The surface this nanobody covers on its target, an endodeoxyribonuclease from Bacillota, is mostly helical and bordered by loops and a short piece of strand. It offers a mix of charged, polar and hydrophobic side chains.

Target sequence: MKITIPGTLPTMNEIIDVCKKHWAKYYDMKTINTYVVKFAAKNLPHMKRINLTIHWYCKDKRQDKDNIMAGTKFILDGLKEAGVIENDGWKQIGDINNRFYVDKENPRIEVEVEEIA

Starting nanobody: QVQLVESGGGLVQAGGSLRLSCAASRYISGNYVMAWFRRAPGKEREFVAAIFWTVDLTYYADSVKGRFTISRDHAKNTVSLQMNSLRPEDTAVYYCAIIKRFANLVLDEYYDYWGQGTRVTVSA

Predicted starting complex, target first:
């Protein structure tokens, strides 16, 4: 099953910057980005345990992949809030696979969610 | 290269309504958010409302929630802000802005494109 998150999610550097300069605004950042993922996942069923494959379609190659992958935090939080998974611990989350692409005209994140035993 | 042009500002009595509009000068490809900010005299620019262009999702500052409504028109490449139950503290220059990276929607430093602003004055 697959969902599409439009645009981008916060990078590690952006999260750190907000926490350092505007810590009271961190909750707004977390809430908004979690909600974007929750909305994208609204039609997915509940699953006991899942593997994820995250396809990161980036505008360019300027951001390091590990910096981009910080957005996984909001993906897991959003899937939990959408009721797809009960929690985001070891019992619910199997493998998390990452693929990276460039799409200058349509940056987005495509998340494949596969139920596993 | 994108120009944002606000309109609809003016003078209004407290309790009244205004509708602001913001037009983008050209098509913006991809996914983005359009937002309204405002700056009262002697104050820093503050977030008012945001709307996602491709997802039916809005976000409002607490101070305007329930009184202001943000909307978009894909055909006209515009975003609007319906401001009801206006108060003297809503007096400000209102700016339209676009962000393509969603790091934080309420912080003006993350926004890529800005309009010149339209003045709103709410008299007691």
């Amino acid at each position: 099953m697959k969902i599409t998150i439009p645009g981008t999610l916060p990078t590690m550097n952006e999260i750190i910057d907000v926490c350092k300069k505007h810590w009271a605004k961190y909750y707004d950042m977390k809430t908004i980005n979690t909600y974007v993922v929750k909305f994208a996942a609204k039609n997915l069923p509940h699953m006991k345990r899942i593997n994820l494959t995250i396809h990161w379609y980036c505008k360019d190659k300027r951001q390091d992949k590990d910096n981009i992958m910080a957005g996984t935090k909001f993906i897991l939080d959003g899937l939990k809030e959408a009721g797809v998974i009960e929690n985001d611990g070891w019992k619910q989350i199997g493998d998390i696979n990452n693929r990276f692409y460039v799409d200058k005209e349509n940056p987005r994140i495509e998340v494949e969610v596969e139920e596993i035993a | 290269q994108v120009q944002l042009v606000e309109s609809g500002g003016g003078l209004v009595q407290a309790g009244g309504s205004l509708r602001l509009s913001c037009a983008a000068s050209r098509y913006i490809s991809g996914n983005y958010v359009m937002a309204w900010f405002r700056r009262a005299p002697g104050k820093e620019r503050e977030f008012v409302a945001a709307i996602f262009w491709t997802v039916d999702l809005t976000y409002y500052a607490d101070s305007v929630k329930g009184r202001f409504t943000i909307s978009r028109d894909h055909a006209k490449n515009t975003v609007s802000l319906q401001m009801n139950s206006l108060r003297p503290e809503d007096t400000a220059v209102y700016y339209c802005a676009i962000i393509k990276r969603f790091a934080n929607l309420v912080l003006d430093e993350y926004y890529d494109y800005w309009g010149q602003g339209t003045r709103v004055t709410v008299s007691a």

Residues are numbered sequentially along each chain, without an antibody scheme. At the outset, the binder's CDR1 loop touches target Pro6 and Glu105, CDR2 lies on target Ile32, Tyr35 and Val36 and reaches Phe39, and CDR3 spreads mainly over the target's helices between Glu14 and Ile32.

All structures and effects here come from a prediction model, and real binding may differ. Each step alters the reference, the best design so far, and is compared with it.

## Step 1: Reversing a charge

What does Glu109Arg in the binder's CDR3 do?

Prediction: The design is less likely to bind, by the model. Glu109 sits near target Asp17, so a positive side chain might seem a better neighbour. With arginine, however, the model finds no reliable placement for the binder, leaving no contacts to explain the result. Glu109 stays.

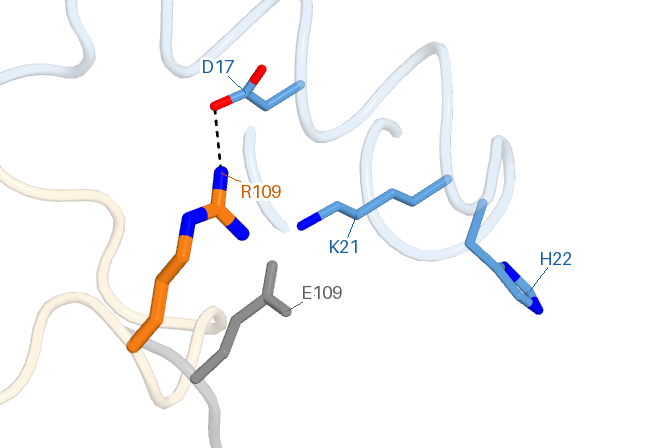
Glu109Arg is shown with target Asp17, Lys21 and His22, with the old side chain gray, the new one orange and target residues blue. Each close-up shows one of several predicted models, with close polar atoms joined by dashes; some don't hold up in repeat predictions, and the text doesn't count them.

## Step 2: Leucine to threonine

How does the binder fare with Leu107Thr, also in CDR3?

Prediction: Binding becomes less likely. Leu107 rests against target Lys25, whose long hydrocarbon stem can support a hydrophobic partner. The shorter, more polar threonine may cover that stem poorly, though the modelled complex is too uncertain to show this. The change is dropped.

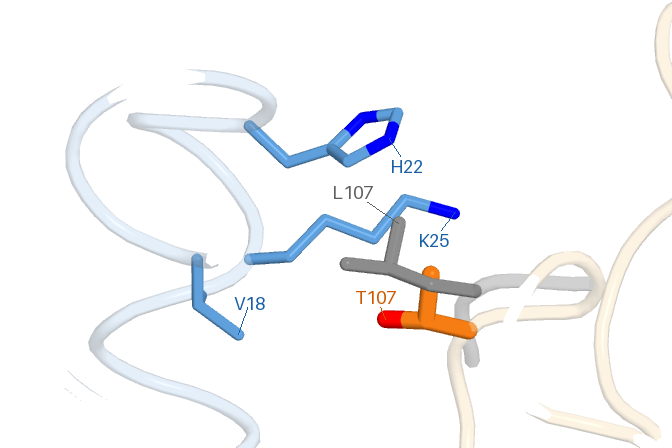
Leu107Thr is shown with target Val18, His22 and Lys25.

## Step 3: A ring at 104

What happens when CDR3 takes Asn104Tyr?

Prediction: The model makes this design more likely to bind. Asn104 hydrogen-bonds to the backbone of target Lys25 and touches Met29. Tyrosine instead lies against target Glu14 and Val18 and hydrogen-bonds to Asp17. A broad ring with a polar tip plausibly suits this partly greasy, partly acidic patch. Binder Ala103 also gains contact with target Pro10, and binder Glu109 bonds to target His22. This design becomes the reference.

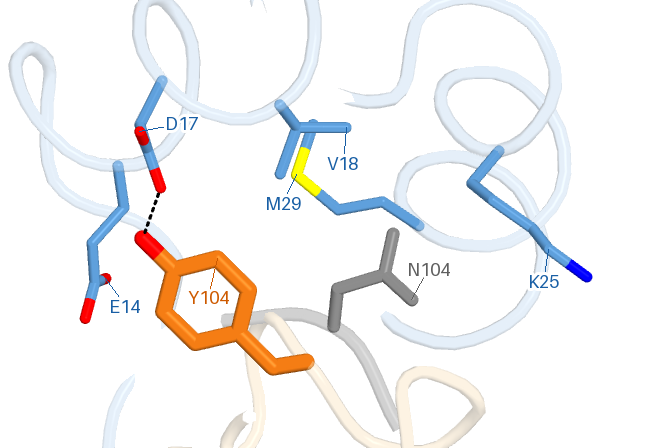
Asn104Tyr appears with target Glu14, Asp17, Val18, Lys25 and Met29.

## Step 4: Neighbours in CDR3

What follows from making Arg101Asn and Phe102Thr together?

Prediction: The binder is far more likely to bind. Arg101 has no consistent partner, whereas Asn101 hydrogen-bonds to target Glu14. Phe102 lies on target Pro6 and Gly7, whereas Thr102 bonds to target Asn33 through both backbone and side chain. In CDR2, Val55 and Asp56 gain contact with target Phe39.

Compact polar residues may let the loop settle closer to the helices, but this step cannot divide the credit between them. Both changes are carried forward.

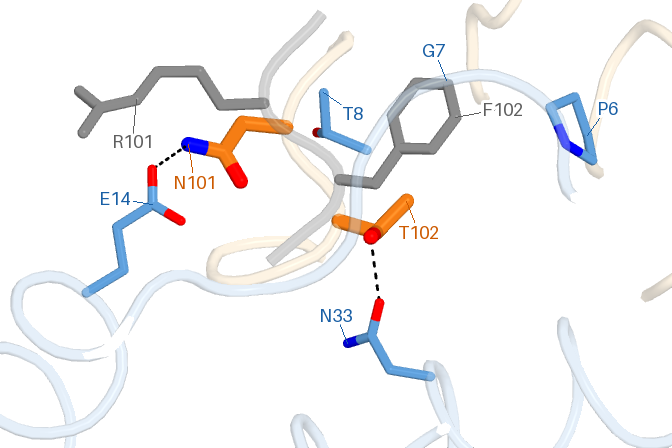
Arg101Asn and Phe102Thr appear with target Pro6, Gly7, Thr8, Glu14 and Asn33.

## Step 5: Hydroxyl or amide

Does it matter if Thr102Asn swaps one small polar residue for another?

Prediction: It does, and the design is less likely to bind. The bonds to target Asn33 give way to a bond to the backbone of target Thr8. Binder Asn101 also reaches Thr8, while CDR2 trades some contact with target Phe39 for Pro6. Which partner a polar group finds seems to matter more than polarity alone. Thr102 is kept.

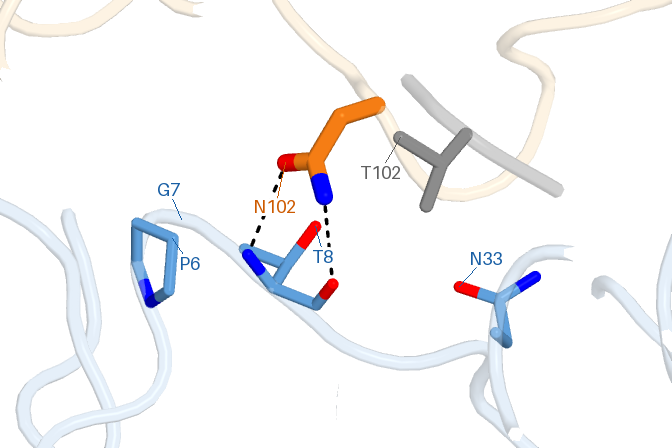
Thr102Asn is drawn with target Pro6, Gly7, Thr8 and Asn33.

## Step 6: An acid in CDR2

What is the effect of Tyr59Asp?

Prediction: By the model, binding is far less likely. Binder Tyr59 lies across target Asp28, Thr31, Ile32 and Tyr35 and hydrogen-bonds to Asp28. The variant yields no dependable structure, but aspartate presumably gives up that broad coverage and may be repelled by target Asp28. The reference stands.

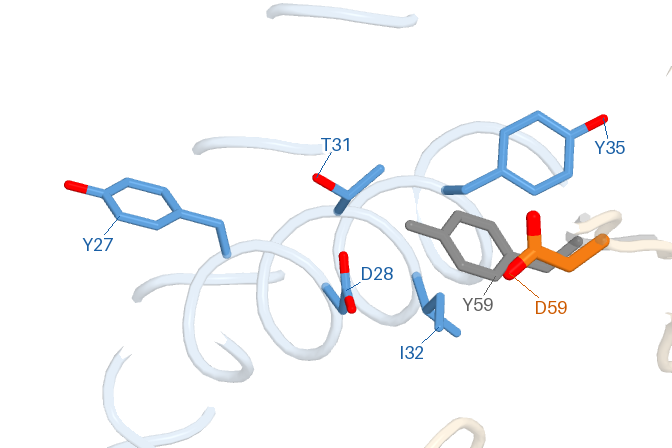
Tyr59Asp is drawn with target Asp28, Thr31, Ile32 and Tyr35.

## Step 7: Valine and arginine

How do Tyr59Val in CDR2 and Thr102Arg in CDR3 work as a pair?

Prediction: The pair leaves the binder less likely to bind. Of the tyrosine's partners, Val59 keeps only target Ile32. Arg102 bonds to target Asn33 and the backbone of Pro6 and Thr8, and leans on Val36, while binder Asp56 leaves target Phe39. The arginine's new bonds may fail to repay the loss of the ring, although either change could be responsible. Neither is kept.

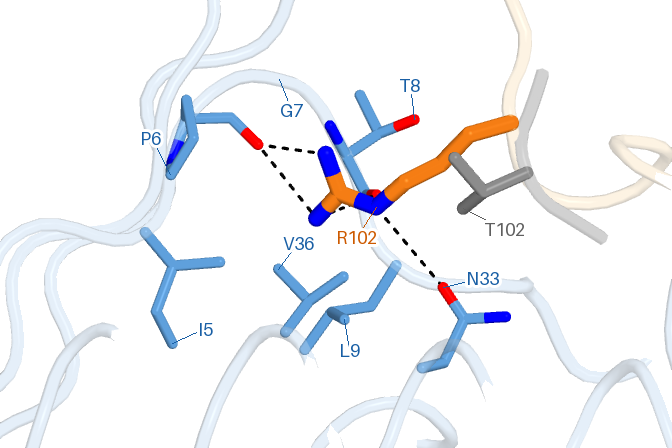
Thr102Arg is shown with target residues including Pro6, Thr8, Asn33 and Val36.

## Step 8: Larger side chains in CDR3

What if Asn101Arg is combined with Leu107Tyr?

Prediction: This combination is far less likely to bind. Arg101 forms a salt bridge with target Glu14 in place of asparagine's hydrogen bond. Tyr107 stays on target Lys25 and bonds to its backbone, but loses leucine's contact with target His22.

Farther away, binder Val55 and Asp56 leave target Phe39, and binder Tyr59 loses its bond to target Asp28. Bulkier residues may therefore buy attractive local bonds at a cost to the wider fit. Both changes are discarded.

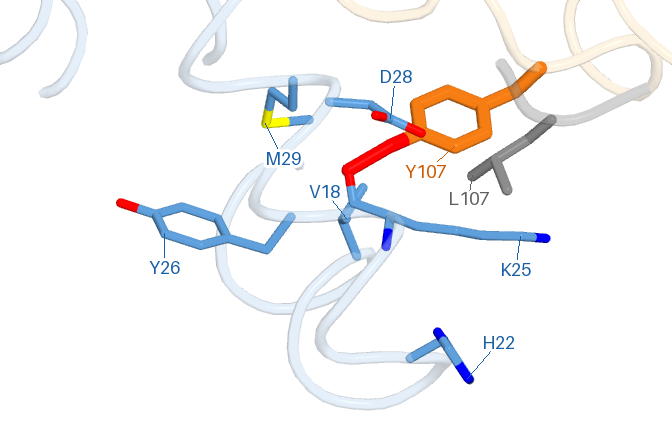
Leu107Tyr is shown with target residues including Val18, His22 and Lys25.

## Step 9: Changes across CDR2 and CDR3

Where do Val55Ile, Thr102Phe, Val106Thr and Leu107Glu together take the design?

Prediction: Binding comes out far less likely. Ile55 adds target Pro6 to its contact with Phe39, and salt bridges join binder Glu107 to target Lys25 and binder Glu109 to target Lys21. Yet Phe102 loses the bonds to target Asn33, and Thr106 only grazes target Lys25 and Asp28, where valine sits firmly. CDR2 also gives up some contact with target Tyr35 and Phe39.

Exposed salt bridges compete with water and probably cannot offset these losses, though no single change can be blamed. The reference is unchanged.

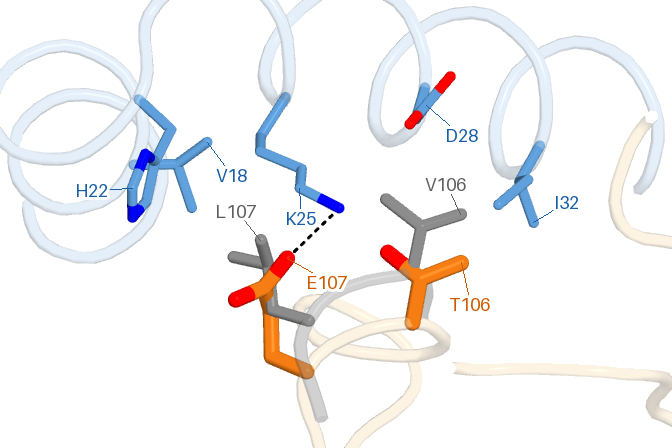
Leu107Glu and Val106Thr appear with target Val18, His22, Lys25, Asp28 and Ile32.

## Step 10: Smaller side chains

How does the interface respond to Tyr59Ala with Ala103Gly?

Prediction: The model finds the design far less likely to bind. Ala59 reaches only target Ile32. Ala103 rests on target Pro10 and Glu14, whereas glycine uses its backbone to bond to target Thr8 and Asn33. The whole binder shifts, breaking the bond from its Asn101 to target Glu14 and bringing its Asp62 near the similarly charged target Asp28. The ring, the methyl group or both may help hold the binder in position, and both are retained.

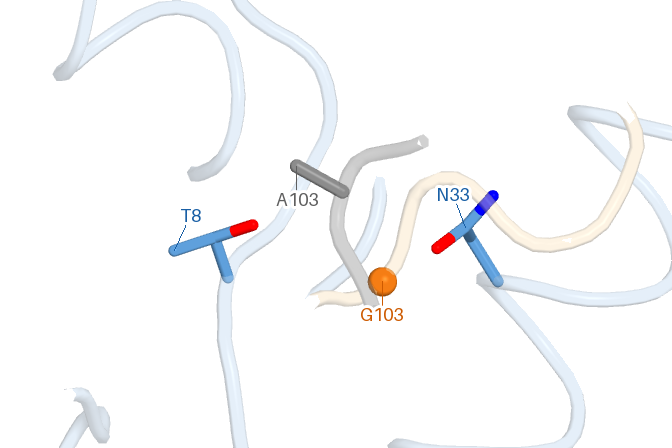
Ala103Gly appears with target Thr8 and Asn33, with the old binder laid onto the new pose.

## Step 11: Histidine and arginine

What comes of pairing Leu57His in CDR2 with Glu109Arg in CDR3?

Prediction: The result is far less likely to bind. Leu57 nestles among target Tyr35, Val36 and Phe39, while the more polar histidine touches Pro6 and Phe39. Arg109 loses glutamate's bond to target His22 and merely brushes Lys21. Uncovering the hydrophobic patch is a plausible cost, but Glu109Arg is unfavorable alone, so histidine's share is unknown. Neither change goes forward.

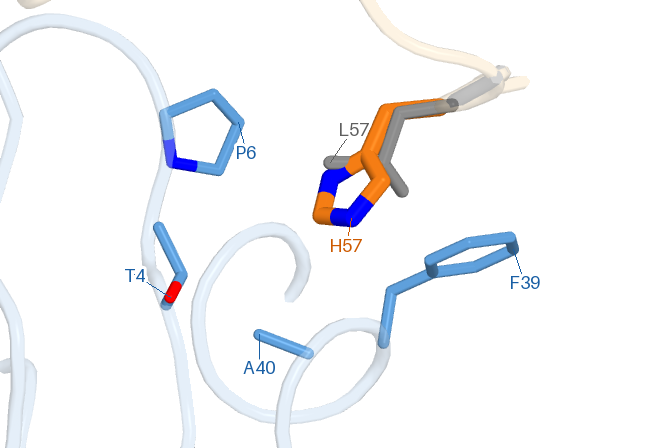
Leu57His is drawn with target Thr4, Pro6, Phe39 and Ala40, with the old binder laid onto the new pose.

## Step 12: A hydroxyl at 103

What does Ala103Ser do in CDR3?

Prediction: It makes binding less likely. Serine keeps contact with target Pro10 and hydrogen-bonds to Thr8, Glu14, Asn33 and the backbone of Leu9. Meanwhile, binder Val55 and Asp56 lose target Phe39, and binder Tyr59 loses its bond to target Asp28. A hydroxyl must shed water to enter an interface, so its bonds may bring little net gain while disturbing the fit elsewhere. Ala103 remains.

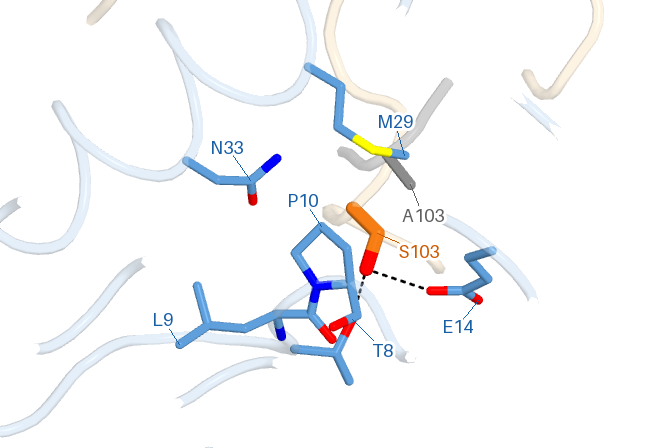
Ala103Ser is drawn with target Thr8, Leu9, Pro10, Glu14, Met29 and Asn33.

## Step 13: A ring at 101

How does Asn101Tyr in CDR3 compare with the reference?

Prediction: It is far less likely to bind, by the model. Tyrosine abandons target Glu14 to lie against and bond with target Lys59. The binder gains contacts at target Pro6, Thr8 and Asn33, but CDR2 again loses some at target Phe39 and Asp28. Since this change comes alone, it suggests that position 101 suits a compact partner for Glu14. Asn101 stays.

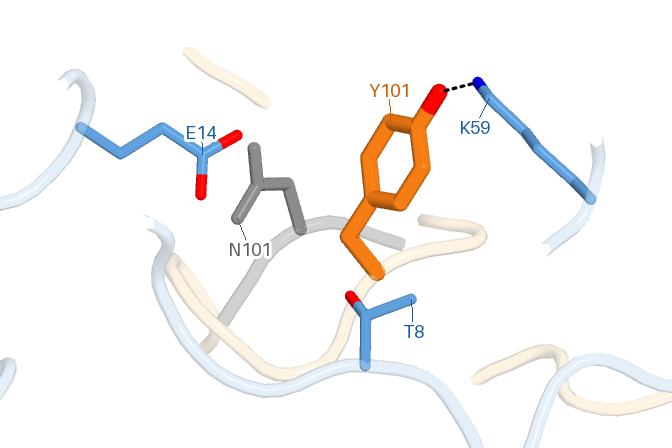
Asn101Tyr is shown with target Thr8, Glu14 and Lys59.

## Step 14: One aromatic for another

What happens with Phe52Trp in CDR2?

Prediction: The binder becomes more likely to bind. Both rings lie on target Ile32 and Val36, and the larger indole may cover them more fully, though the contacts alone do not explain the gain. Binder Tyr59 loses target Thr31, and binder Val55 and Asp56 lose target Phe39. Those Phe39 contacts thus appear dispensable, and their loss is a weak explanation for earlier setbacks. Trp52 joins the reference.

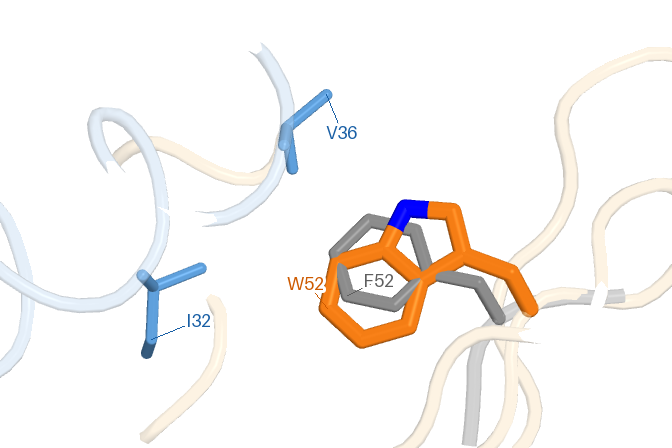
Phe52Trp is shown with target Ile32 and Val36.

## Step 15: Hydrophobic substitutions

What is the joint effect of Thr58Val and Tyr59Trp in CDR2 with Leu107Ile and Glu109Val in CDR3?

Prediction: Together they make binding more likely. Tyr59 by now touches target Ile32 and bonds to Asp28, while tryptophan gives up that bond and spreads over target Thr31, Ile32 and Tyr35. Val58, like threonine, only skims target Tyr35. Ile107 preserves leucine's contacts with target His22 and Lys25, and Val109 trades the bond to His22 for a faint touch. Wider aromatic coverage is a plausible source of the gain, but no variant isolates it. All four changes are kept.

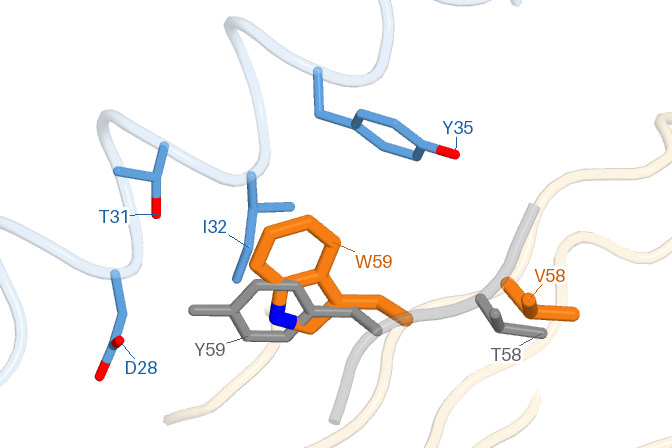
Tyr59Trp and Thr58Val appear with target Asp28, Thr31, Ile32 and Tyr35.

## The resulting design

The design from step 15 is the best overall and, by the model, far more likely to bind than the starting nanobody. It carries Phe52Trp, Thr58Val, Tyr59Trp, Arg101Asn, Phe102Thr, Asn104Tyr, Leu107Ile and Glu109Val, and its interface is predicted with confidence.

Final sequence: QVQLVESGGGLVQAGGSLRLSCAASRYISGNYVMAWFRRAPGKEREFVAAIWWTVDLVWYADSVKGRFTISRDHAKNTVSLQMNSLRPEDTAVYYCAIIKNTAYLVIDVYYDYWGQGTRVTVSA

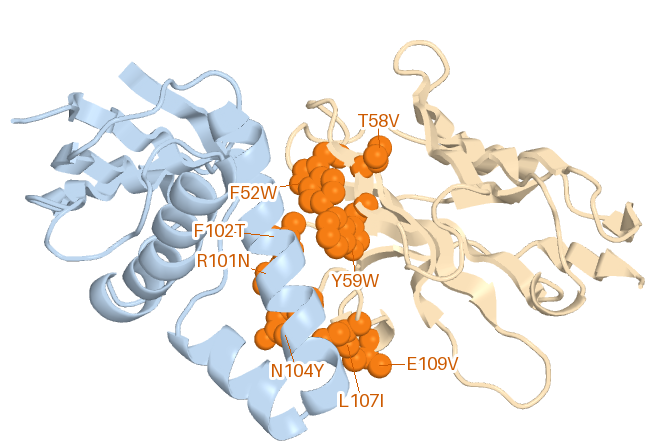
The whole final complex shows the target in pale blue and the binder in pale orange, with side chains that differ from the start as orange spheres.

## What this target wants

In CDR2, the predictions favor hydrophobic cover for the target helix from Thr31 to Phe39: large aromatics at binder positions 52 and 59, with leucine retained at 57.

In CDR3, they favor compact residues at 101 to 103, with Asn101 bonding to target Glu14, Thr102 bonding to target Asn33 and Ala103 resting on target Pro10. Binder Tyr104 then supplies a ring and hydroxyl for target Glu14, Asp17 and Val18. Aliphatic residues at binder 105 to 107 cover target Ile32, Asp28, Lys25 and His22, although 105 is never varied and 106 changes only in a group.

The predictions disfavor small or acidic residues at binder 59, bulk at 101, asparagine at 102, serine at 103, threonine at 107 and arginine at 109. They also give little reason to chase an extra hydrogen bond or salt bridge when it comes at the expense of the existing fit against the helices.